What the TsaE Surface Asks of a Small Binder

How does a small protein hold a surface that is greasy in one place, polar in the next and charged a few residues later? The target here is TsaE from Alphaproteobacteria, a bacterial protein that helps make a tRNA modification. Its site centers on a strand, Val66 to Phe70, where backbone groups can pair with a binder's strand and the aromatic rings of Tyr67, Tyr69 and Phe70 offer flat surfaces. Beside it lie a loop with Pro54 and Thr56, a polar stretch around Thr62 and Asn64, and a helix carrying the acidic Glu89.

Target sequence: MLVRSIEQLKKVSIRLAEKLRPNDTIFLEGEIGSGKTTLCRYLINHLQKKNKLPITNVPSPTFNIVYEYFLKNTKVMHYDLYRINNVNELKNLDLPNDNKKEIKIIEWPNLLKKKFNNKIEIKIKFGKKTTERVVNIKGHGKLKEFNINEI

The binder has 63 residues. Its first strand runs along the target's strand, its second helix covers Ile65 and the polar stretch, and its loops reach the edges.

Starting binder: MAVPRVYFRRPKDKTPEAEREFERLAEKVRREGMSEELQREIERYVEKYGRGRLEGVDMPPPQ

Structure prediction before any mutation:
Amino acid sequence: MLVRSIEQLKKVSIRLAEKLRPNDTIFLEGEIGSGKTTLCRYLINHLQKKNKLPITNVPSPTFNIVYEYFLKNTKVMHYDLYRINNVNELKNLDLPNDNKKEIKIIEWPNLLKKKFNNKIEIKIKFGKKTTERVVNIKGHGKLKEFNINEI
Amino acid sequence: MAVPRVYFRRPKDKTPEAEREFERLAEKVRREGMSEELQREIERYVEKYGRGRLEGVDMPPPQ
């Protein structure tokens, strides 16, 4: 779908947040500056608000740094796997895992593409104009009916 | 009440020097939370001492 503004990206992020349940996973890809961090911030902050929690900063994770966000009965784990080329390094991150109390947001999930049954795959590309993005969203498993054209 | 957490690497080489640096960085996280500067410090520390297991460190509650 074509996203023409930051406000439309926020709306996409909120719709994603409303569909997520414990044990769901987001796979997220996009070039630097495409809006991945902005999407993650809006999504996590919305989940915090929905649970009546203070909003927090949402920094970009690294290969060496993973962030956890408390949501009362669940939590969000936020990973960036950009520099991972070896499945043994996934073991060091305890990935994949089936933690029923966890929502996972995984940036650059290349080595995990076939993992996690209930997931939403998101790809963000630059559009023709500098304010535009092309956002591709595909749901799997229980999220199979989540469609890029419904946002 | 659960507090936000960050997971970052322990040293692969478990020398006293490396372990002290982990504890210094972890204490800074517990006191101040994460910043871009502290994230860069952690990356430099991991480059120096190697990539061990991730360990969770509590951050201060949001203000």

The structures and the verdicts on binding are all computed, and no experiment stands behind them. Each round tests one or two mutations on the current lead, which changes only when a variant is predicted to beat it.

What happens if Leu54→Ala shortens a side chain on the binder's second strand? The mutation is predicted to be neutral, so the lead stays. Leu54 rests on the target's Leu93. Ala54 loses that contact but pairs through its backbone with Asn92, while the binder's Arg9 now reaches Leu93. That replacement contact may be why little changes.

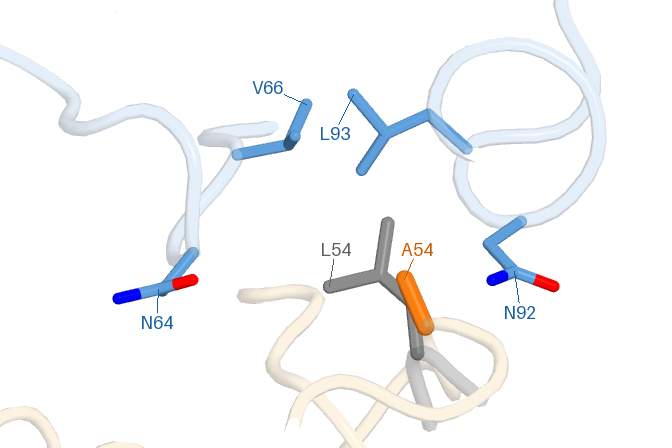
Close-up of Leu54→Ala, with the old side chain gray, the new one orange and the target's Asn64, Val66, Asn92 and Leu93 blue. The close-ups each come from a single predicted structure, whose polar contacts are dashed; the text goes by what most predictions agree on, which may be fewer bonds.

Can the first strand take two changes at once, Tyr7→Phe and Arg9→Tyr? Predicted affinity hardly moves, and the lead is kept. Phe7 keeps the backbone pairing with the target's Val66 but, without a hydroxyl, loses the hydrogen bond to Glu68. Tyr9 gives up Arg9's hydrogen bonds to Asn64 and the Phe63 backbone, and lies against Asn64 and Asn92 instead. A loss at one position may hide a gain at the other; the pair alone can't say.

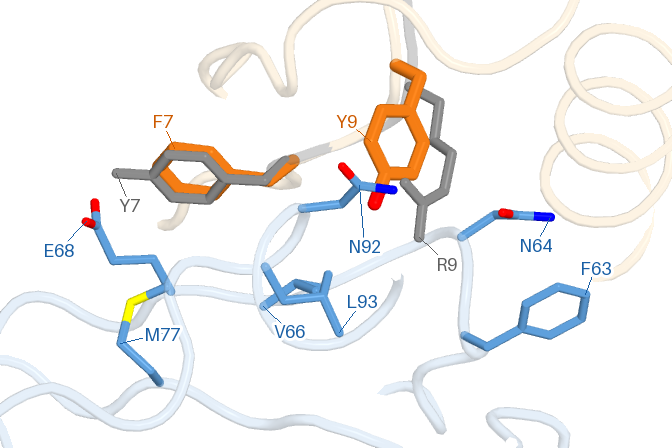
Close-up of Tyr7→Phe and Arg9→Tyr beside the target's Phe63, Asn64, Val66, Glu68, Met77, Asn92 and Leu93.

What if the residues leading into that strand change, with Val3→Thr and Pro4→His? This pair is a better predicted binder, and it becomes the current lead. Val3 has no lasting contact with the target, and Pro4 only grazes Glu68. Thr3 touches Pro54 and pairs through its backbone with Phe70, while His4 sits against Thr56 and Tyr69. The aromatic ring of His4 probably suits Tyr69, though the two mutations share the credit.

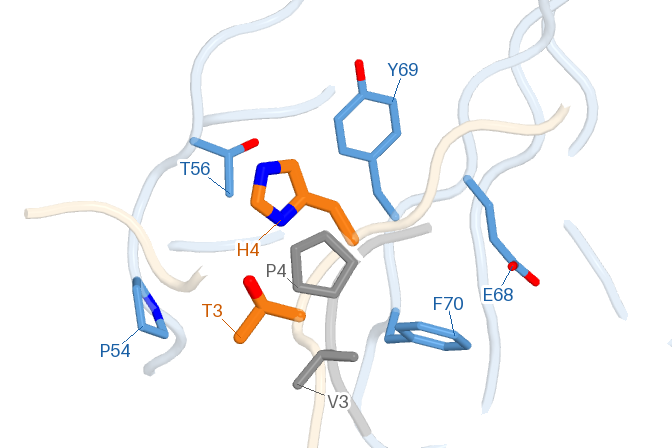
Close-up of Val3→Thr and Pro4→His beside the target's Pro54, Thr56, Glu68, Tyr69 and Phe70.

Would gentle swaps on the first strand, Val6→Ile and Arg9→Lys, do any harm? Together they are predicted to bind worse, and the lead stands. Ile6 still covers the target's Tyr67 and adds Ile65. Lys9 keeps its charge but loses Arg9's hydrogen bonds and its salt bridge with Glu89, touching only Asn64 and Asn92. Lysine has fewer groups for hydrogen bonding than arginine, which may explain part of the drop.

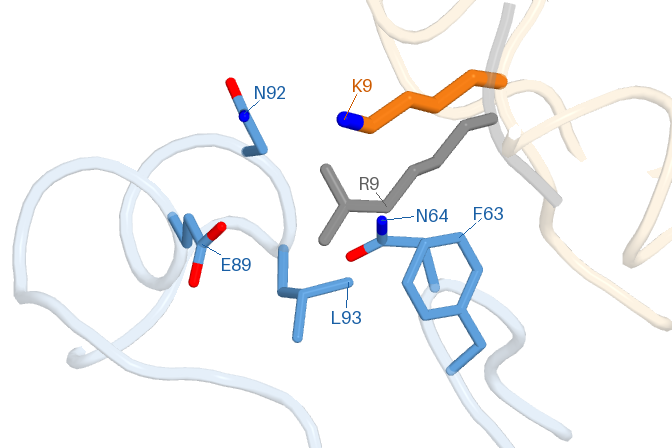
Close-up of Arg9→Lys beside the target's Phe63, Asn64, Glu89, Asn92 and Leu93.

Can small polar residues serve on this strand, as in His4→Ser with Phe8→Asn? The change is computed to be strongly unfavorable, and the lead is unchanged. His4 had rested on the target's Thr56 and Tyr69, while Phe8 only brushed Asn64 and Ile65. The model can't place the variant reliably, so no new contacts can be read. Phe8 may matter more to the binder's own fold than to the target.

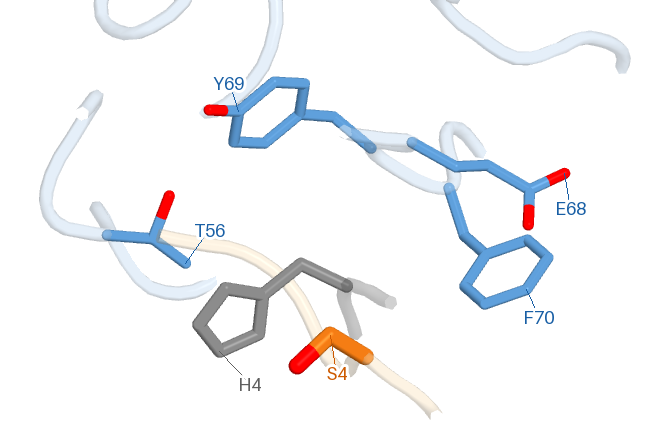
Close-up of His4→Ser, laid onto the earlier design's pose, beside the target's Thr56, Glu68, Tyr69 and Phe70.

Do more aromatics help at the edges, with Arg51→Tyr and Pro62→Phe, both in loops? Predicted affinity decreases, and the lead holds. Arg51 touches the target's Phe63 and forms a salt bridge with Glu89; Tyr51 meets only Asn64. Phe62 hovers near Ile55, Thr56 and Asn57, where Pro62 sat firmly on Pro54 and Thr56. An uncharged tyrosine cannot replace the salt bridge, a likely part of the cost.

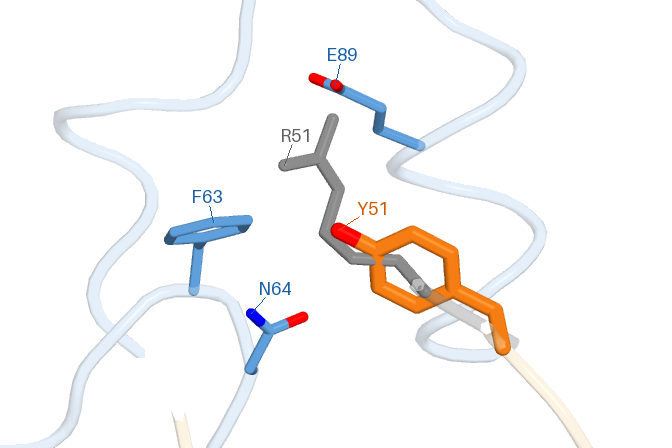
Close-up of Arg51→Tyr beside the target's Phe63, Asn64 and Glu89.

What of two conservative-looking changes, Val6→Ile and Phe8→Tyr? The pair is a far poorer predicted binder, so nothing is carried forward. In the lead, Val6 covers the target's Tyr67 and Phe8 barely reaches it at all. Again the variant has no trustworthy placement, and the contacts don't explain why.

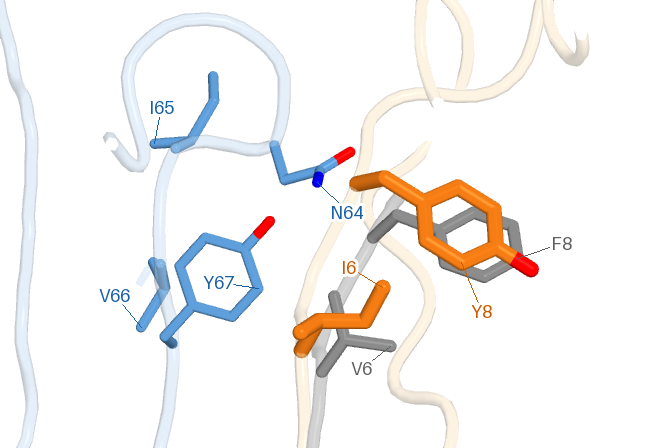
Close-up of Val6→Ile and Phe8→Tyr beside the target's Asn64, Ile65, Val66 and Tyr67.

If charge is all that counts, shouldn't Arg9→Lys and Glu43→Asp be safe? They are predicted to be severely deleterious together, and the lead remains. Lys9 leaves Asn64 and Glu89 for the backbone of the target's Arg83. On the second helix, Glu43 had hydrogen bonds to Thr62 and Asn64, whereas Asp43 makes no stable contact. Aspartate's shorter side chain may simply fall short.

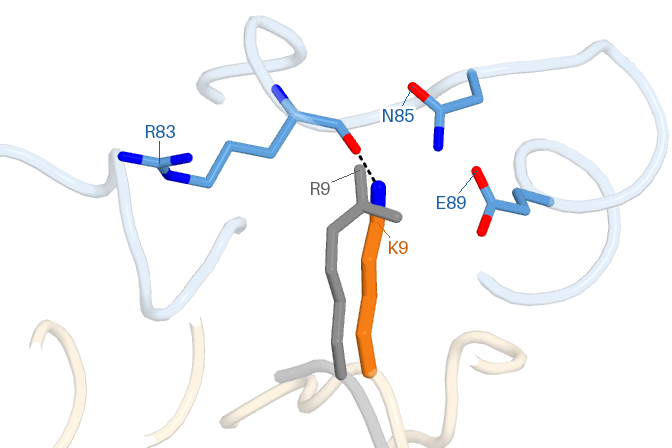
Close-up of Arg9→Lys, with the old binder laid onto the new pose, beside the target's Arg83, Asn85 and Glu89.

Could a longer, charged residue do more at the start of the strand, as in His4→Arg? The swap makes no real difference to predicted binding, and the lead stays. Arg4 keeps His4's contacts with the target's Thr56 and Tyr69 and adds hydrogen bonds to Asn57, but Thr3 loses its touch on Pro54. The gain and the loss may cancel.

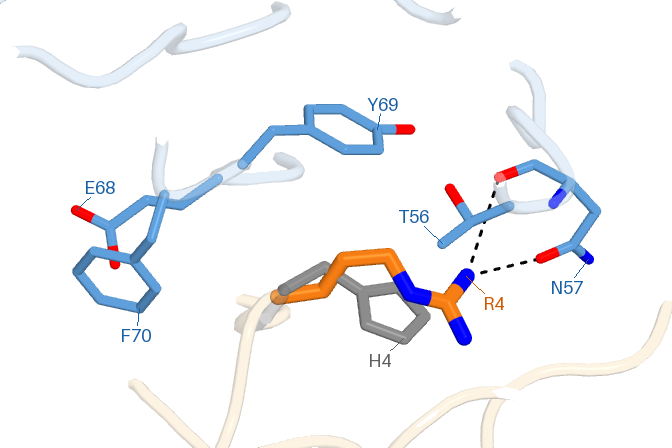
Close-up of His4→Arg beside the target's Thr56, Asn57, Glu68, Tyr69 and Phe70.

What does Arg9→Tyr do by itself? It is predicted to bind better, and it joins the current lead. Arg9's hydrogen bonds and its salt bridge with the target's Glu89 disappear, and Tyr9 lies across Asn64 and Asn92. Arg51 still pairs with Glu89 and gains a hydrogen bond to Asn64, so the acid is not left without a partner. That may be why the aromatic ring is affordable here.

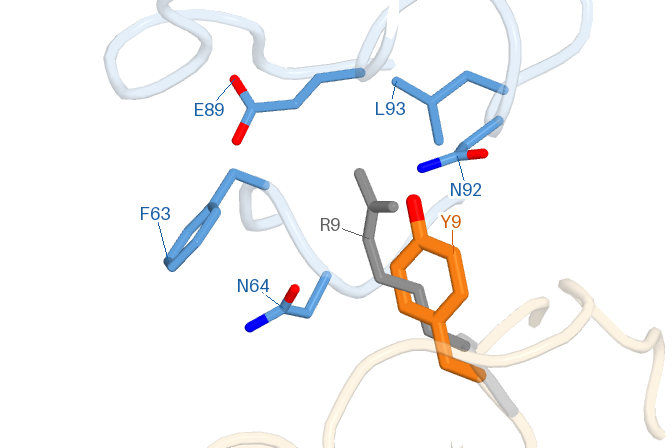
Close-up of Arg9→Tyr beside the target's Phe63, Asn64, Glu89, Asn92 and Leu93.

Can the tail loops be rebuilt with Met59→Gln and Pro62→Phe? This is a much poorer predicted binder, and the lead is kept. Met59 covers the target's Tyr67, but Gln59 has no lasting contact. Phe62 keeps Ile55 and Thr56 and loses Pro54. Polar glutamine is probably a weak substitute for methionine against an aromatic ring.

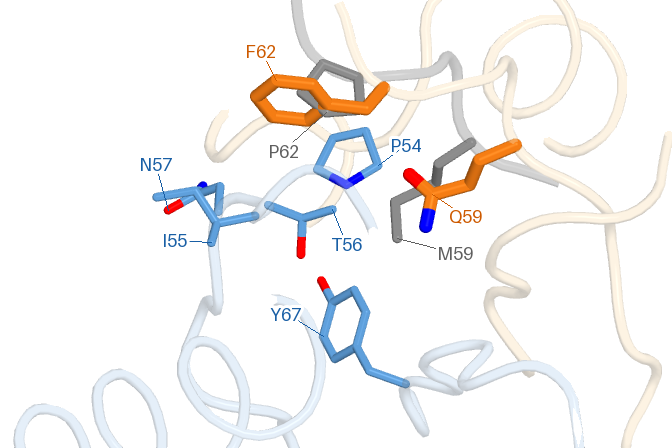
Close-up of Met59→Gln and Pro62→Phe beside the target's Pro54, Ile55, Thr56, Asn57 and Tyr67.

How does the lead take Tyr7→Phe together with Arg51→Tyr? Predicted affinity decreases sharply, and the lead stands. Phe7 keeps its backbone pairing with the target's Val66 and its place by Glu68 and Met77, but not the hydrogen bond to Glu68. Tyr51 still touches Phe63, yet the salt bridge with Glu89 and the hydrogen bond to Asn64 are gone. Both mutations remove polar partners, and their shares can't be separated.

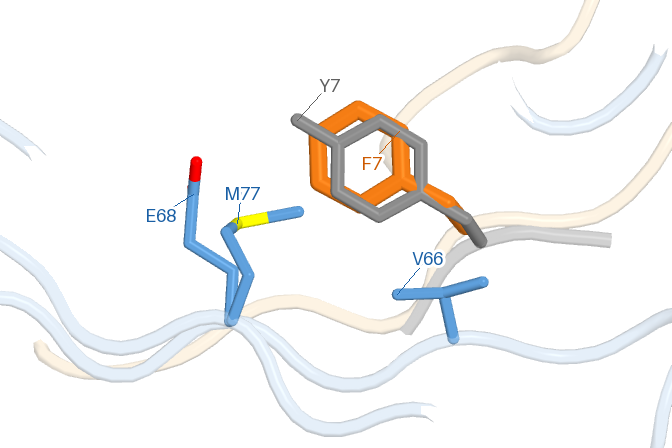
Close-up of Tyr7→Phe beside the target's Val66, Glu68 and Met77.

Would greasier side chains grip harder, with His4→Leu and Glu43→Phe? The outcome is computed to be highly unfavorable, and the lead is unchanged. Leu4 keeps the target's Tyr69 and swaps Thr56 for Tyr67. Phe43 loses both hydrogen bonds, to Thr62 and Asn64, and turns to Phe63 and Arg83. A phenylalanine side chain can't hydrogen-bond to that polar patch, which plausibly hurts.

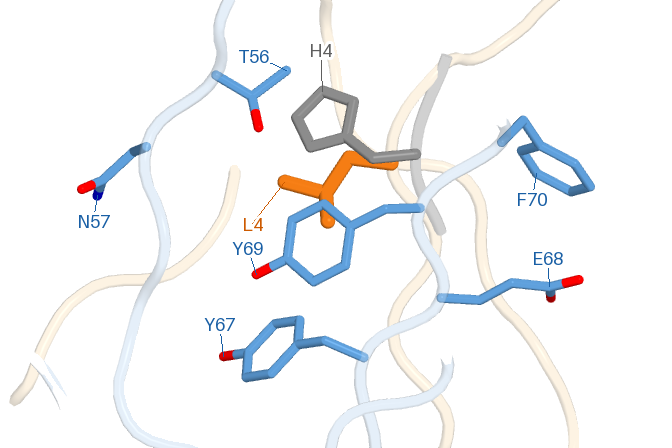
Close-up of His4→Leu beside the target's Thr56, Asn57, Tyr67, Glu68, Tyr69 and Phe70.

What if Thr3→Ile adds bulk while Arg51→Gly strips a side chain away? Together they are predicted to bind far worse, and the lead remains. Ile3 keeps the backbone pairing with the target's Phe70 and the contact with Pro54, and adds Thr56. Gly51 reaches nothing, and Glu43 loses Asn64. The visible losses thus lie away from position 3, perhaps because glycine has no side chain to offer Glu89.

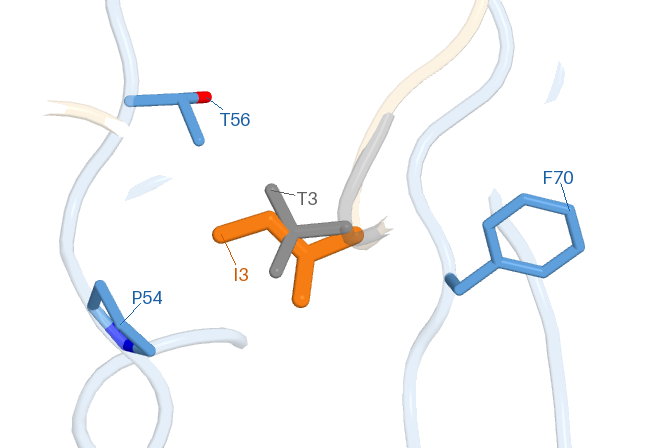
Close-up of Thr3→Ile beside the target's Pro54, Thr56 and Phe70.

Does a polar but neutral residue suffice in Arg51→Asn, paired with Thr3→Leu? It is a poorer predicted binder, and the lead is kept. Leu3 holds the same contacts as Thr3, with the target's Pro54 and Phe70. Asn51 merely skims Asn64 and Asn92, and Tyr9 and Glu43 both lose Asn64. Asparagine has no charge to set against Glu89, a likely contributor.

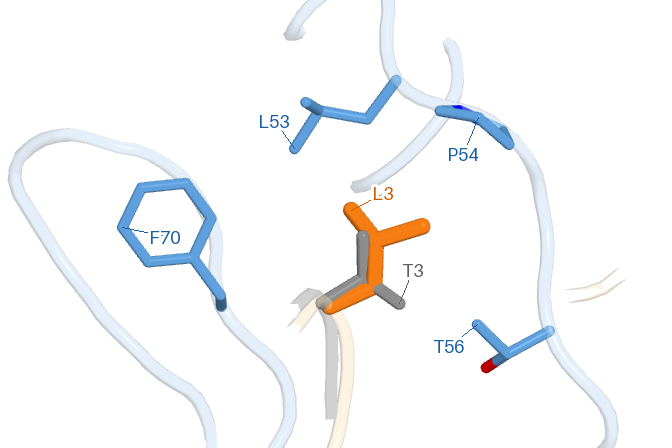
Close-up of Thr3→Leu beside the target's Leu53, Pro54, Thr56 and Phe70.

Is a still larger ring welcome in Tyr9→Trp, alongside Glu43→Pro? The pair is predicted to be strongly deleterious, and the lead does not change. Trp9 keeps the target's Asn64 and Asn92 and adds Leu93. Pro43 loses the hydrogen bonds to Thr62 and Asn64, touching Ile65 instead. Proline also tends to disrupt helices, so the harm may start there, but tryptophan isn't tested alone.

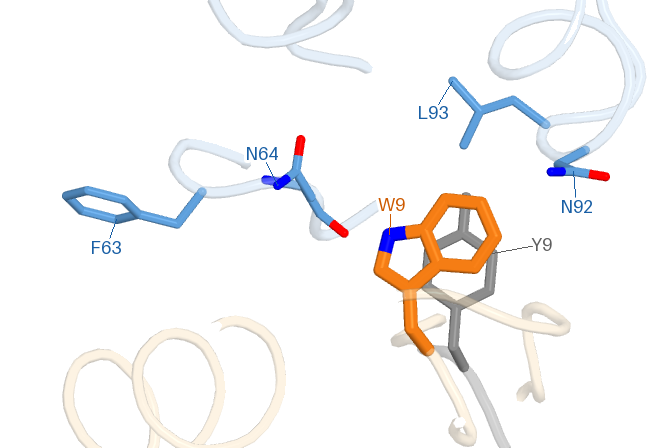
Close-up of Tyr9→Trp beside the target's Phe63, Asn64, Asn92 and Leu93.

The overall best is therefore the starting binder with Val3→Thr, Pro4→His and Arg9→Tyr, predicted to bind far better than the start.

Final binder: MATHRVYFYRPKDKTPEAEREFERLAEKVRREGMSEELQREIERYVEKYGRGRLEGVDMPPPQ

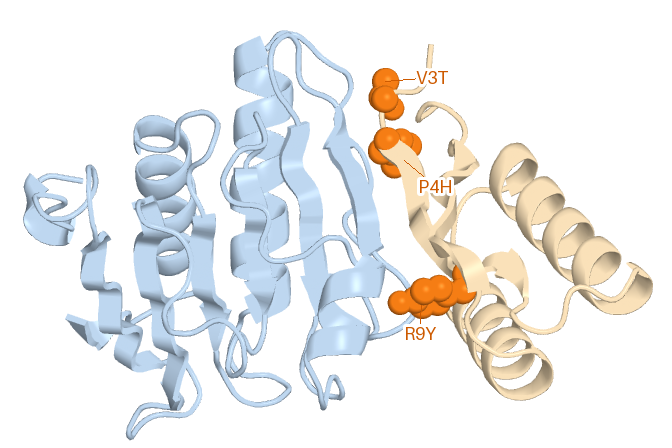
The whole final complex, with the target pale blue, the binder pale orange and the side chains that differ from the start shown as orange spheres.

What does this target want from a binder? The predictions favor a first strand that pairs with the target's strand through its backbone. At position 4, histidine or arginine suits Thr56 and Tyr69. Position 7 seems to prefer tyrosine, whose hydroxyl can reach Glu68, and position 9 favors tyrosine over arginine. Position 3 tolerates several side chains without losing its contacts, while position 54 can shrink to alanine at little cost.

Elsewhere the advice is to keep what is there, with some doubt, because the mutations came in pairs. Glutamate at 43 answers the polar Thr62 and Asn64, and every replacement coincides with a large predicted loss. Arginine at 51 answers Glu89, and no neutral stand-in does well. Methionine at 59 and proline at 62 suit Tyr67 and the Pro54 loop. Phenylalanine at 8 is best left alone, even though it hardly meets the target. Above all, the predictions warn against trading a charged or hydrogen-bonding side chain for a greasy one unless another residue still serves its partner.